The target is DNA phosphorothioation-associated protein 4 from Streptosporangiaceae.

Target sequence: MMTSPSEQRVRRPKGHESLIQQLSKDGDGPFTSMAATLLFAASVGYAQERREQFSETGEPIRYEVFRRSPTAEAFIDSLGVMEHPGDASILSEERLGERVTIFEEYANGGLNYIQGEINASKSRVMDVLLEMVRRADRDQRSGGLPPELGQFFSPPEF

Starting nanobody, numbered sequentially along the chain: EVQLVESGGGLVQPGGSLRLSCAASGVDFVVSQTGWFRQAPGKGREFVATHARGANGIRTNYADSVKGRFTISRDNAGNSVYLQMNSLRAEDTAVYYCLFFVFLLGGSLELPAYWGQGTQVTVSS

Predicted starting complex, target first:
């Protein structure tokens, strides 16, 4: 019998349980839920090319929590597509577990990265997260050029 | 709130070209990833292309059915994504949807997704 999507679970890396709590609303963090925290972490993990396996897990989240959010399900699906380009069956119901594993591992890599940034900073957690996002945006807007070179290619002002 | 404006659809002959555009507007957001999906009559929505920012620059991915014919790109100075569609075929006829994942920078930091309303592409002789 195939596992239905309503039976699928999303694992949380045990080594980051306190960070996940800190970042979510229960810990006065910036994310409305632990699921939202994992979504942000996976986006960071993907951006930093950190896909990291883990074996120790905390209490899992039912996949239906993510499915009820079209944003969350679309993000998880897009990670699957980007890891398996040209494989249309990656989005099939039978391969949901693979998409979830990809998501979990990117979330773990992102949490590792976020923890490192927090540990290295004296700033408030929200400010650390905002700087991470702003830094990535600045890098992408310069077209991959080093920041010093990017300013030489900016349009002149009138 | 973020809003999307799509454009560039229309009727074109086989072998022709179209360029789709999708622009995100609003305040206090940063684009994380973008993509194009399509839905042909009587079929489910299918992946066309994605554009994402990674640590080593830009990642793009394409469905096999469009690879070599379609090119996704993004305006580095703005919040627009484009889909250049060349060598169009009848099977490319569909409603095309853009998808944006963004970081909202007000209050709480969240990663919502926004879908366009869709733009019709019709490839017919």
């Amino acid at each position: 019998m195939m596992t239905s999507p309503s039976e699928q679970r999303v694992r949380r890396p045990k080594g980051h349980e306190s960070l996940i709590q800190q970042l979510s609303k229960d810990g006065d963090g910036p994310f409305t839920s632990m699921a939202a925290t994992l979504l942000f972490a996976a986006s960071v993990g993907y951006a930093q090319e950190r896909r990291e396996q883990f074996s120790e897990t905390g209490e899992p989240i039912r996949y239906e929590v993510f499915r009820r959010s079209p944003t969350a399900e679309a993000f998880i699906d897009s990670l699957g597509v980007m890891e398996h380009p040209g494989d249309a069956s990656i989005l099939s119901e039978e391969r949901l577990g693979e998409r979830v594993t990809i998501f979990e591992e990117y979330a773990n890599g992102g949490l590792n990265y976020i923890q490192g940034e927090i540990n290295a900073s004296k700033s408030r957690v929200m400010d650390v997260l905002l700087e991470m996002v702003r830094r990535a945006d600045r890098d992408q807007r310069s077209g991959g050029l080093p920041p010093e070179l990017g300013q030489f290619f900016s349009p002149p002002e009138f | 709130e973020v809003q999307l404006v799509e454009s560039g659809g229309g009727l074109v002959q086989p072998g022709g070209s179209l360029r789709l555009s999708c622009a995100a507007s609003g305040v206090d957001f940063v684009v994380s990833q973008t993509g194009w999906f399509r839905q042909a009559p009587g079929k489910g929505r299918e992946f066309v292309a994605t554009h994402a920012r990674g640590a080593n620059g830009i990642r793009t991915n394409y469905a096999d059915s469009v690879k070599g014919r379609f090119t996704i790109s993004r305006d580095n100075a703005g919040n627009s994504v484009y889909l250049q569609m060349n060598s169009l075929r009848a099977e490319d006829t569909a409603v095309y949807y853009c998808l944006f994942f963004v970081f909202l920078l007000g209050g709480s930091l969240e990663l919502p997704a926004y879908w366009g309303q869709g733009t019709q592409v019709t490839v017919s002789s």

All structures and binding effects described here are computer predictions, not laboratory measurements.

## Variant 1

Binder P112, in CDR3, only grazes target T71. Is binding impaired by P112A?

Not at all; predicted binding is greatly enhanced, and this becomes the parent sequence. Alanine also just grazes T71, but binder E110 now meets target F31 and T32, hydrogen-bonding to the latter's backbone. Removing proline's constraint may let the loop settle better.

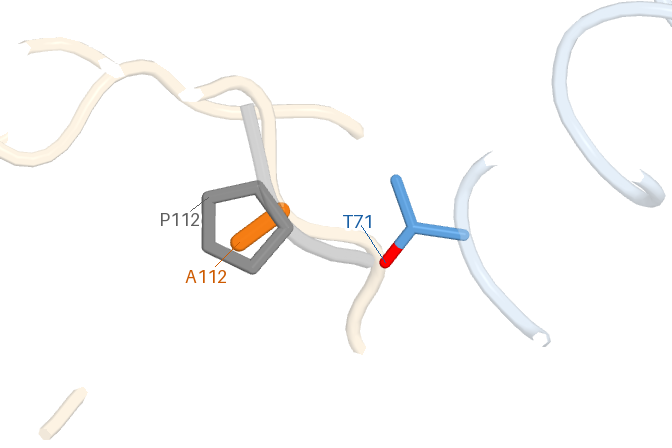
P112A beside target T71, with the old side chain gray, the new one orange and target residues blue. Only one of the repeated predictions is pictured each time, with dashes for its possible hydrogen bonds; a bond that most other predictions lack is treated as absent in the text.

## Variant 2

In CDR2, binder A55 contacts target A47, Q48 and E49, while G57 has no lasting partner. Binder E110 touches target F31, T32 and A36. If we make A55V/G57A/E110L, do we lose affinity?

Yes, predicted affinity falls sharply, and the variant cannot be placed reliably. Leucine cannot reproduce glutamate's side-chain hydrogen bonding, though the CDR2 mutations could equally be responsible.

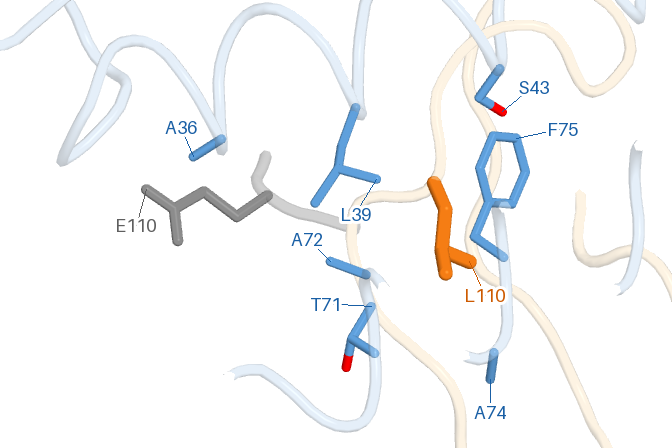
E110L overlaid on the parent's pose, near target A36, L39, T71 and F75.

## Variant 3

Binder V30, in CDR1, rests against target V133 and D137. Does V30R improve or worsen binding?

It greatly worsens predicted binding. Arginine forms a salt bridge with D137 but approaches the positive target R141. The binder shifts, losing backbone hydrogen bonds to target Q140 and R141. Repulsion and bulk probably outweigh the new charge pair.

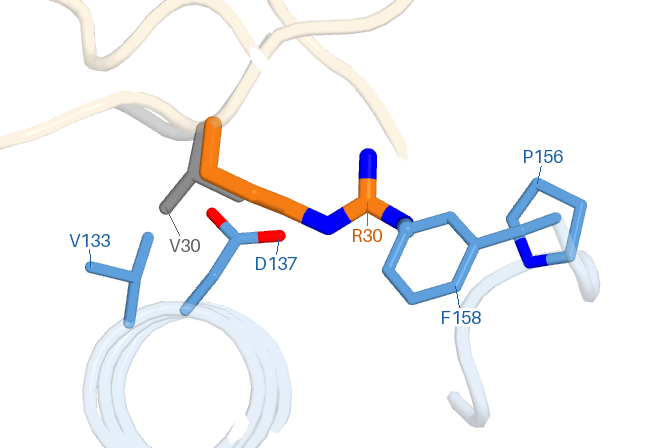
V30R with target V133 and D137.

## Variant 4

Binder V31's backbone hydrogen-bonds to target Q140, binder A52 touches target Y46, and binder L109 nestles among target F31, M126, L129 and L130. Is binding impaired by V31L/A52M/L109W?

Yes, severely in the prediction, which finds no dependable binding arrangement. Tryptophan may overfill leucine's hydrophobic pocket, but its effect is not isolated.

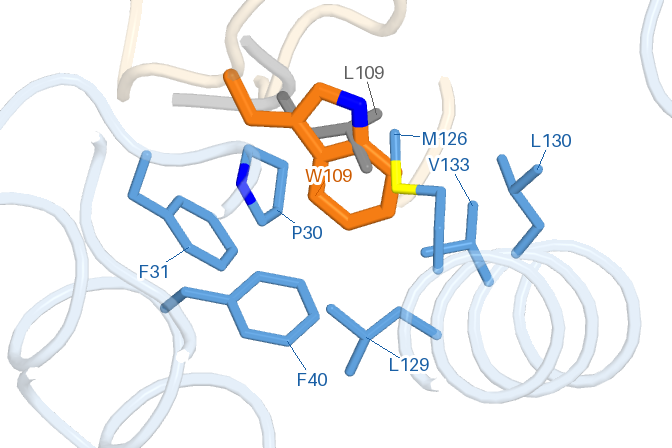
L109W with target F31, M126, L129 and L130.

## Variant 5

Binder Q33 touches target Y46, binder R53 contacts target Q140 and G143, and binder N56 hydrogen-bonds to target E49. Does Q33Y/R53L/N56Y cost affinity?

No, predicted affinity is about the same, and the parent sequence stays. Binder Y33 hydrogen-bonds to the backbone of target S43 and A47, and binder L53 meets target D139, Q140 and G144. Hydrogen bonds to target E49, G143 and the one from binder S32 disappear, so gains and losses plausibly cancel.

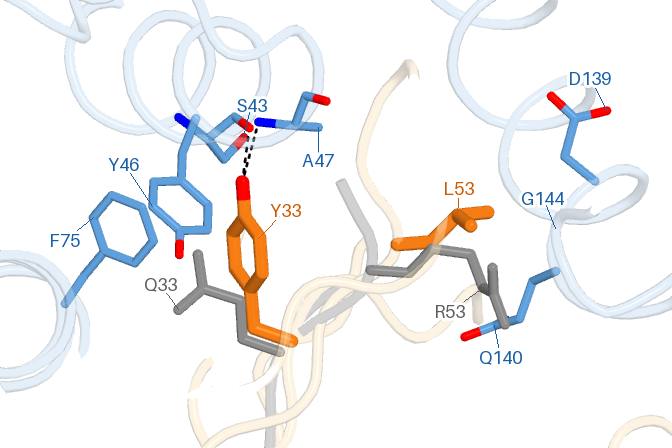
R53L and Q33Y with target S43, Y46, A47, F75 and Q140.

## Variant 6

Binder R59, in CDR2, lies against target Y46. Is R59D better or worse for binding?

Far worse, according to the model. Aspartate gives up the Y46 contact and puts negative charge near target E49. Both the shorter reach and the repulsion probably hurt.

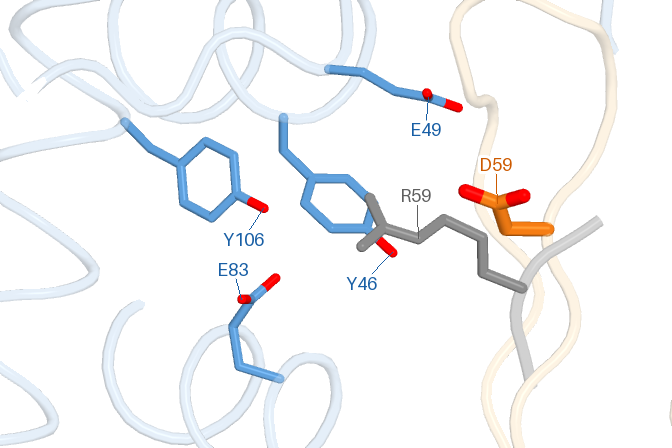
R59D with target Y46 and E49.

## Variant 7

Binder S32 hydrogen-bonds to target S43, binder A52 touches target Y46, and binder F103 sits against target F40, S43 and V133. Is binding impaired by S32F/A52F/F103Y?

No, predicted binding is enhanced, and this becomes the parent sequence. Binder F32 reaches target S43 and F75, while binder F52 covers target Y46 and A47. Binder Y103 keeps the old ring's contacts and supplies a replacement hydrogen bond to S43. Fuller coverage of these helices likely helps, though no single mutation can be credited.

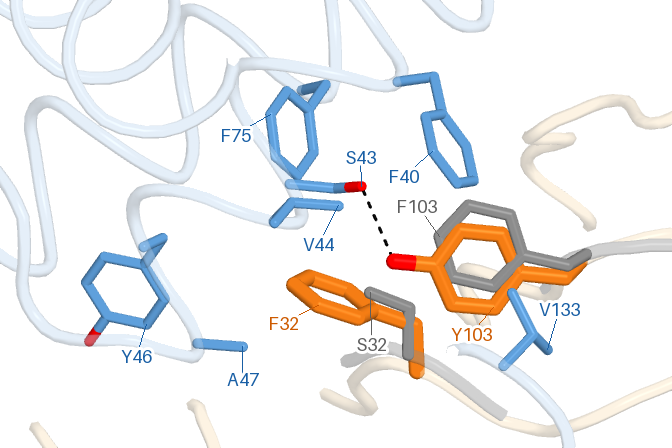
F103Y and S32F with target F40, S43, F75 and V133.

## Variant 8

Binder S108 skims target P30 and M126, binder L109 contacts target F31, F40, M126 and L129, and binder A112 brushes target T71. If we make S108R/L109Y/A112I, do we lose affinity?

Yes, expected affinity drops steeply, and the model cannot settle on a placement. Larger side chains at binder 109 or 112 may crowd the CDR3 loop, but the cause is unresolved.

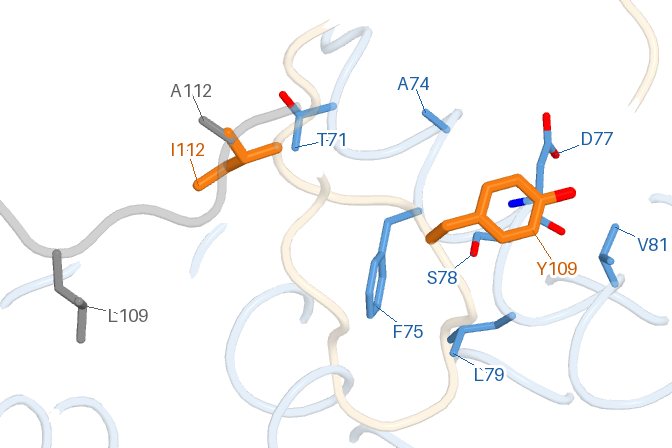
L109Y and A112I overlaid on the parent's pose, near target T71, A74, F75 and S78.

## Variant 9

Binder R59 contacts target Y46 and E49, binder S108 skims target P30 and M126, and binder L111 lies against target L39 and F75. Does R59G/S108W/L111Y help or harm binding?

It harms predicted binding badly, leaving no trustworthy complex. Losing arginine is a reasonable suspect given R59D, although either new aromatic residue might also fit poorly.

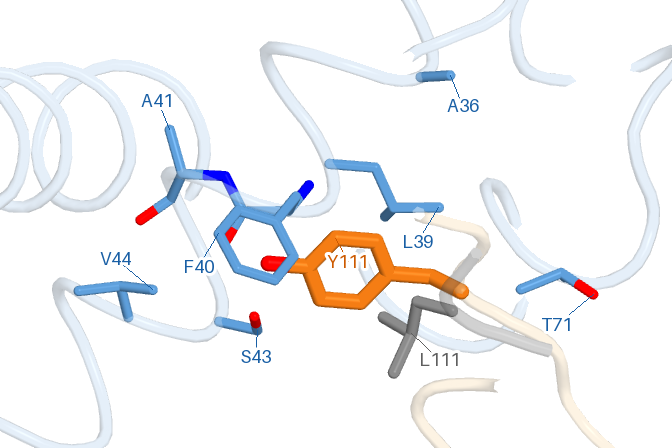
L111Y overlaid on the parent's pose, near target L39, F40, S43 and T71.

## Variant 10

Binder F52 covers target Y46 and A47, binder F101 meets target A74, F75 and S78, and binder Y103 contacts target F40, S43 and V133. Is binding impaired by F52L/F101S/Y103N?

Yes, predicted binding is far weaker. The binder shifts, and none of the three replacements holds a consistent contact. Smaller, mostly polar side chains probably cannot cover the hydrophobic surface that the rings did.

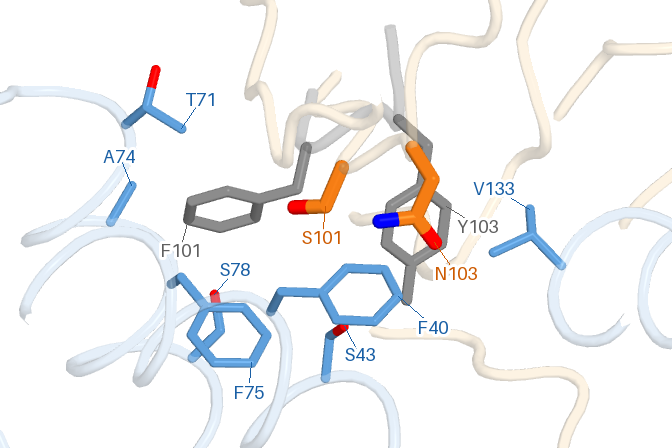
Y103N and F101S with target F40, S43, A74, F75 and V133.

## Variant 11

Binder Q33 now hydrogen-bonds to target S78 and touches target M82. Binder S108 skims target P30 and M126, and binder L111 contacts target L39 and F75. Do we lose affinity with Q33L/S108R/L111F?

No, we gain predicted affinity, and this becomes the parent sequence. Binder L33 meets target F75 and M82, binder R108 hydrogen-bonds to the backbone of target G29 and P30, and binder F111 extends its contacts to target S43 and T71. Hydrophobic filling and loop anchoring may both contribute. S108R also appeared in variant 8, suggesting that its companions caused that loss.

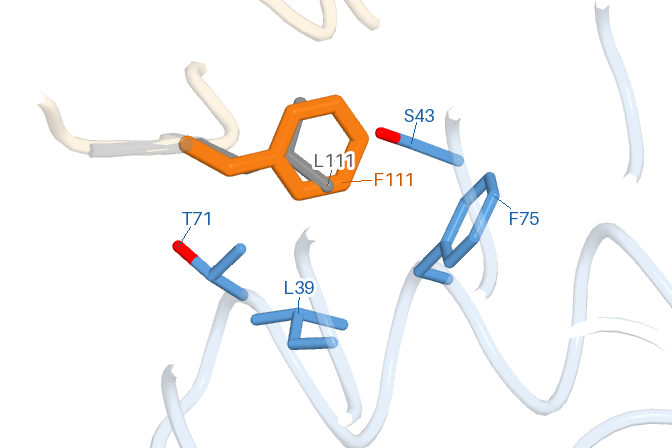
L111F with target L39, S43, T71 and F75.

## Variant 12

Binder L109 is surrounded by target F31, F40, M126, L129 and V133. Does L109G improve or worsen binding?

It worsens modelled binding greatly. Glycine keeps no stable contact, the binder moves, and its CDR1 loses contacts with target Y46, F75 and Q140. This lone mutation suggests that leucine anchors the wider interface.

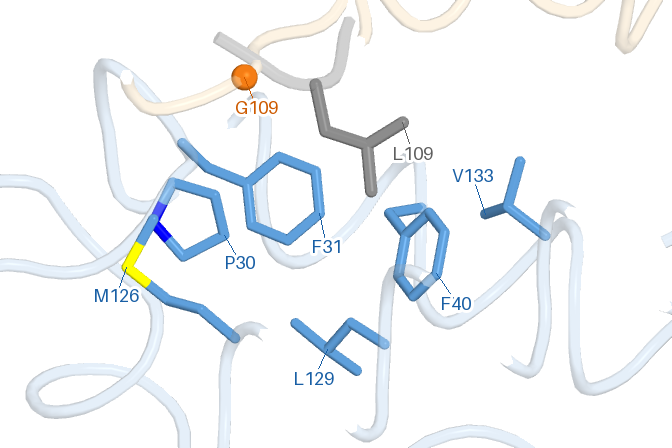
L109G with target F31, F40, M126, L129 and V133.

## Variant 13

Binder Y103 hydrogen-bonds to target S43, binder R108 holds the backbone of target G29 and P30, and binder L109 fills its hydrophobic pocket. Is binding impaired by Y103F/R108Y/L109Y?

Yes, predicted binding is weaker. Binder F103 keeps its packing but lacks the hydrogen bond, and binder Y108 lies against target K25, P30 and T32 without arginine's bonds. Binder Y109 contacts only target P30 and F31, suggesting that the ring fits the pocket poorly, though all three mutations may contribute.

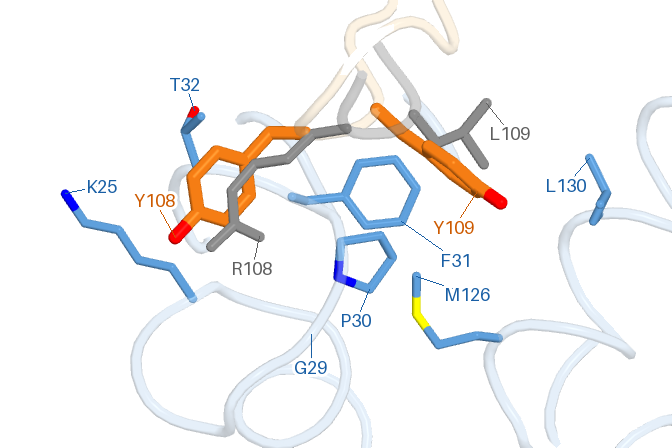
L109Y and R108Y with target K25, P30, F31 and T32.

## Variant 14

Binder R53 hydrogen-bonds to the backbone of target Q140, binder Y103 contacts target F40, S43 and V133, and binder L105 also touches V133. If we make R53S/Y103D/L105A, do we lose affinity?

Yes, computed affinity falls heavily, with no credible placement. All three side chains shrink, and aspartate would bring charge into a largely hydrophobic site, a plausible but unproven cause.

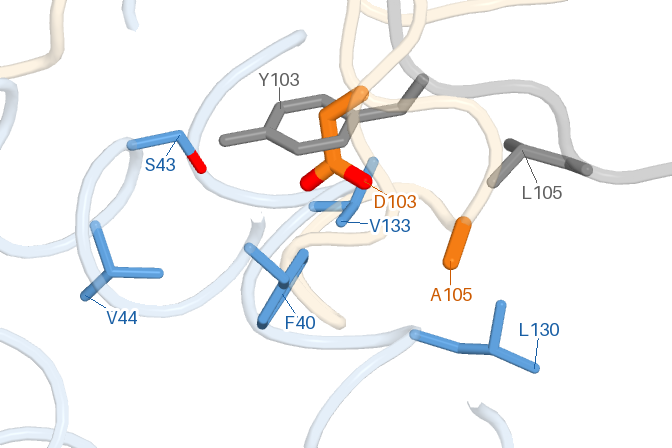
Y103D and L105A overlaid on the parent's pose, near target F40, S43, L130 and V133.

## Variant 15

Binder I58 has no regular partner, binder Y103 spans target F40, S43 and V133, and binder A112 brushes target T71. Does I58Y/Y103V/A112W improve or worsen binding?

It makes predicted binding much worse. Binder Y58 gains a hydrogen bond to the backbone of target G143, and binder W112 still only brushes T71. Binder V103 retains just V133, so losing the ring is a likely contributor.

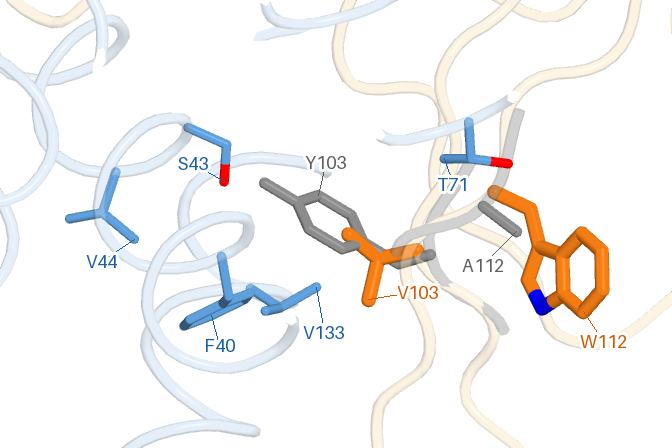
Y103V and A112W with target F40, S43, T71 and V133.

## What the target favors

The best design is variant 11, predicted to bind far better than the start through a confidently modelled interface. It carries S32F/Q33L/A52F/F103Y/S108R/L111F/P112A.

Final sequence: EVQLVESGGGLVQPGGSLRLSCAASGVDFVVFLTGWFRQAPGKGREFVATHFRGANGIRTNYADSVKGRFTISRDNAGNSVYLQMNSLRAEDTAVYYCLFFVYLLGGRLEFAAYWGQGTQVTVSS

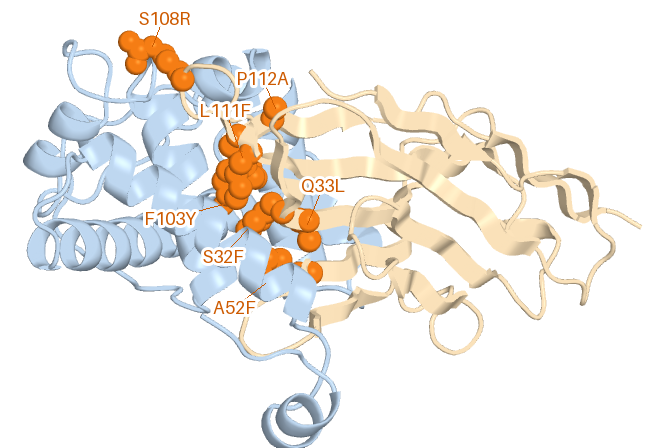
The final complex, with the target pale blue, the binder pale orange and the mutated side chains as orange spheres.

The predictions favor hydrophobic coverage of the target's helices. Binder 109 suits leucine in the pocket around target F31, F40, M126 and L129. Binder 103 suits an aromatic ring, with tyrosine also hydrogen-bonding to target S43. Binder F32, L33, F101 and F111 surround target F75, while binder F52 covers target Y46 and A47, although these were only tested in combinations.

Around that core, the predictions favor arginine at binder 59 beside target Y46 and E49, compact valine at binder 30, and alanine over proline at binder 112. Arginine at binder 108 can hold the target's G29–P30 backbone.

They argue against negative charge near target E49, arginine at binder 30 near target R141, emptying the pocket at binder 109, and removing the ring at binder 103. Aromatics at binder 109 and bulky residues at binder 112 also look risky, appearing only in combinations that weaken predicted binding.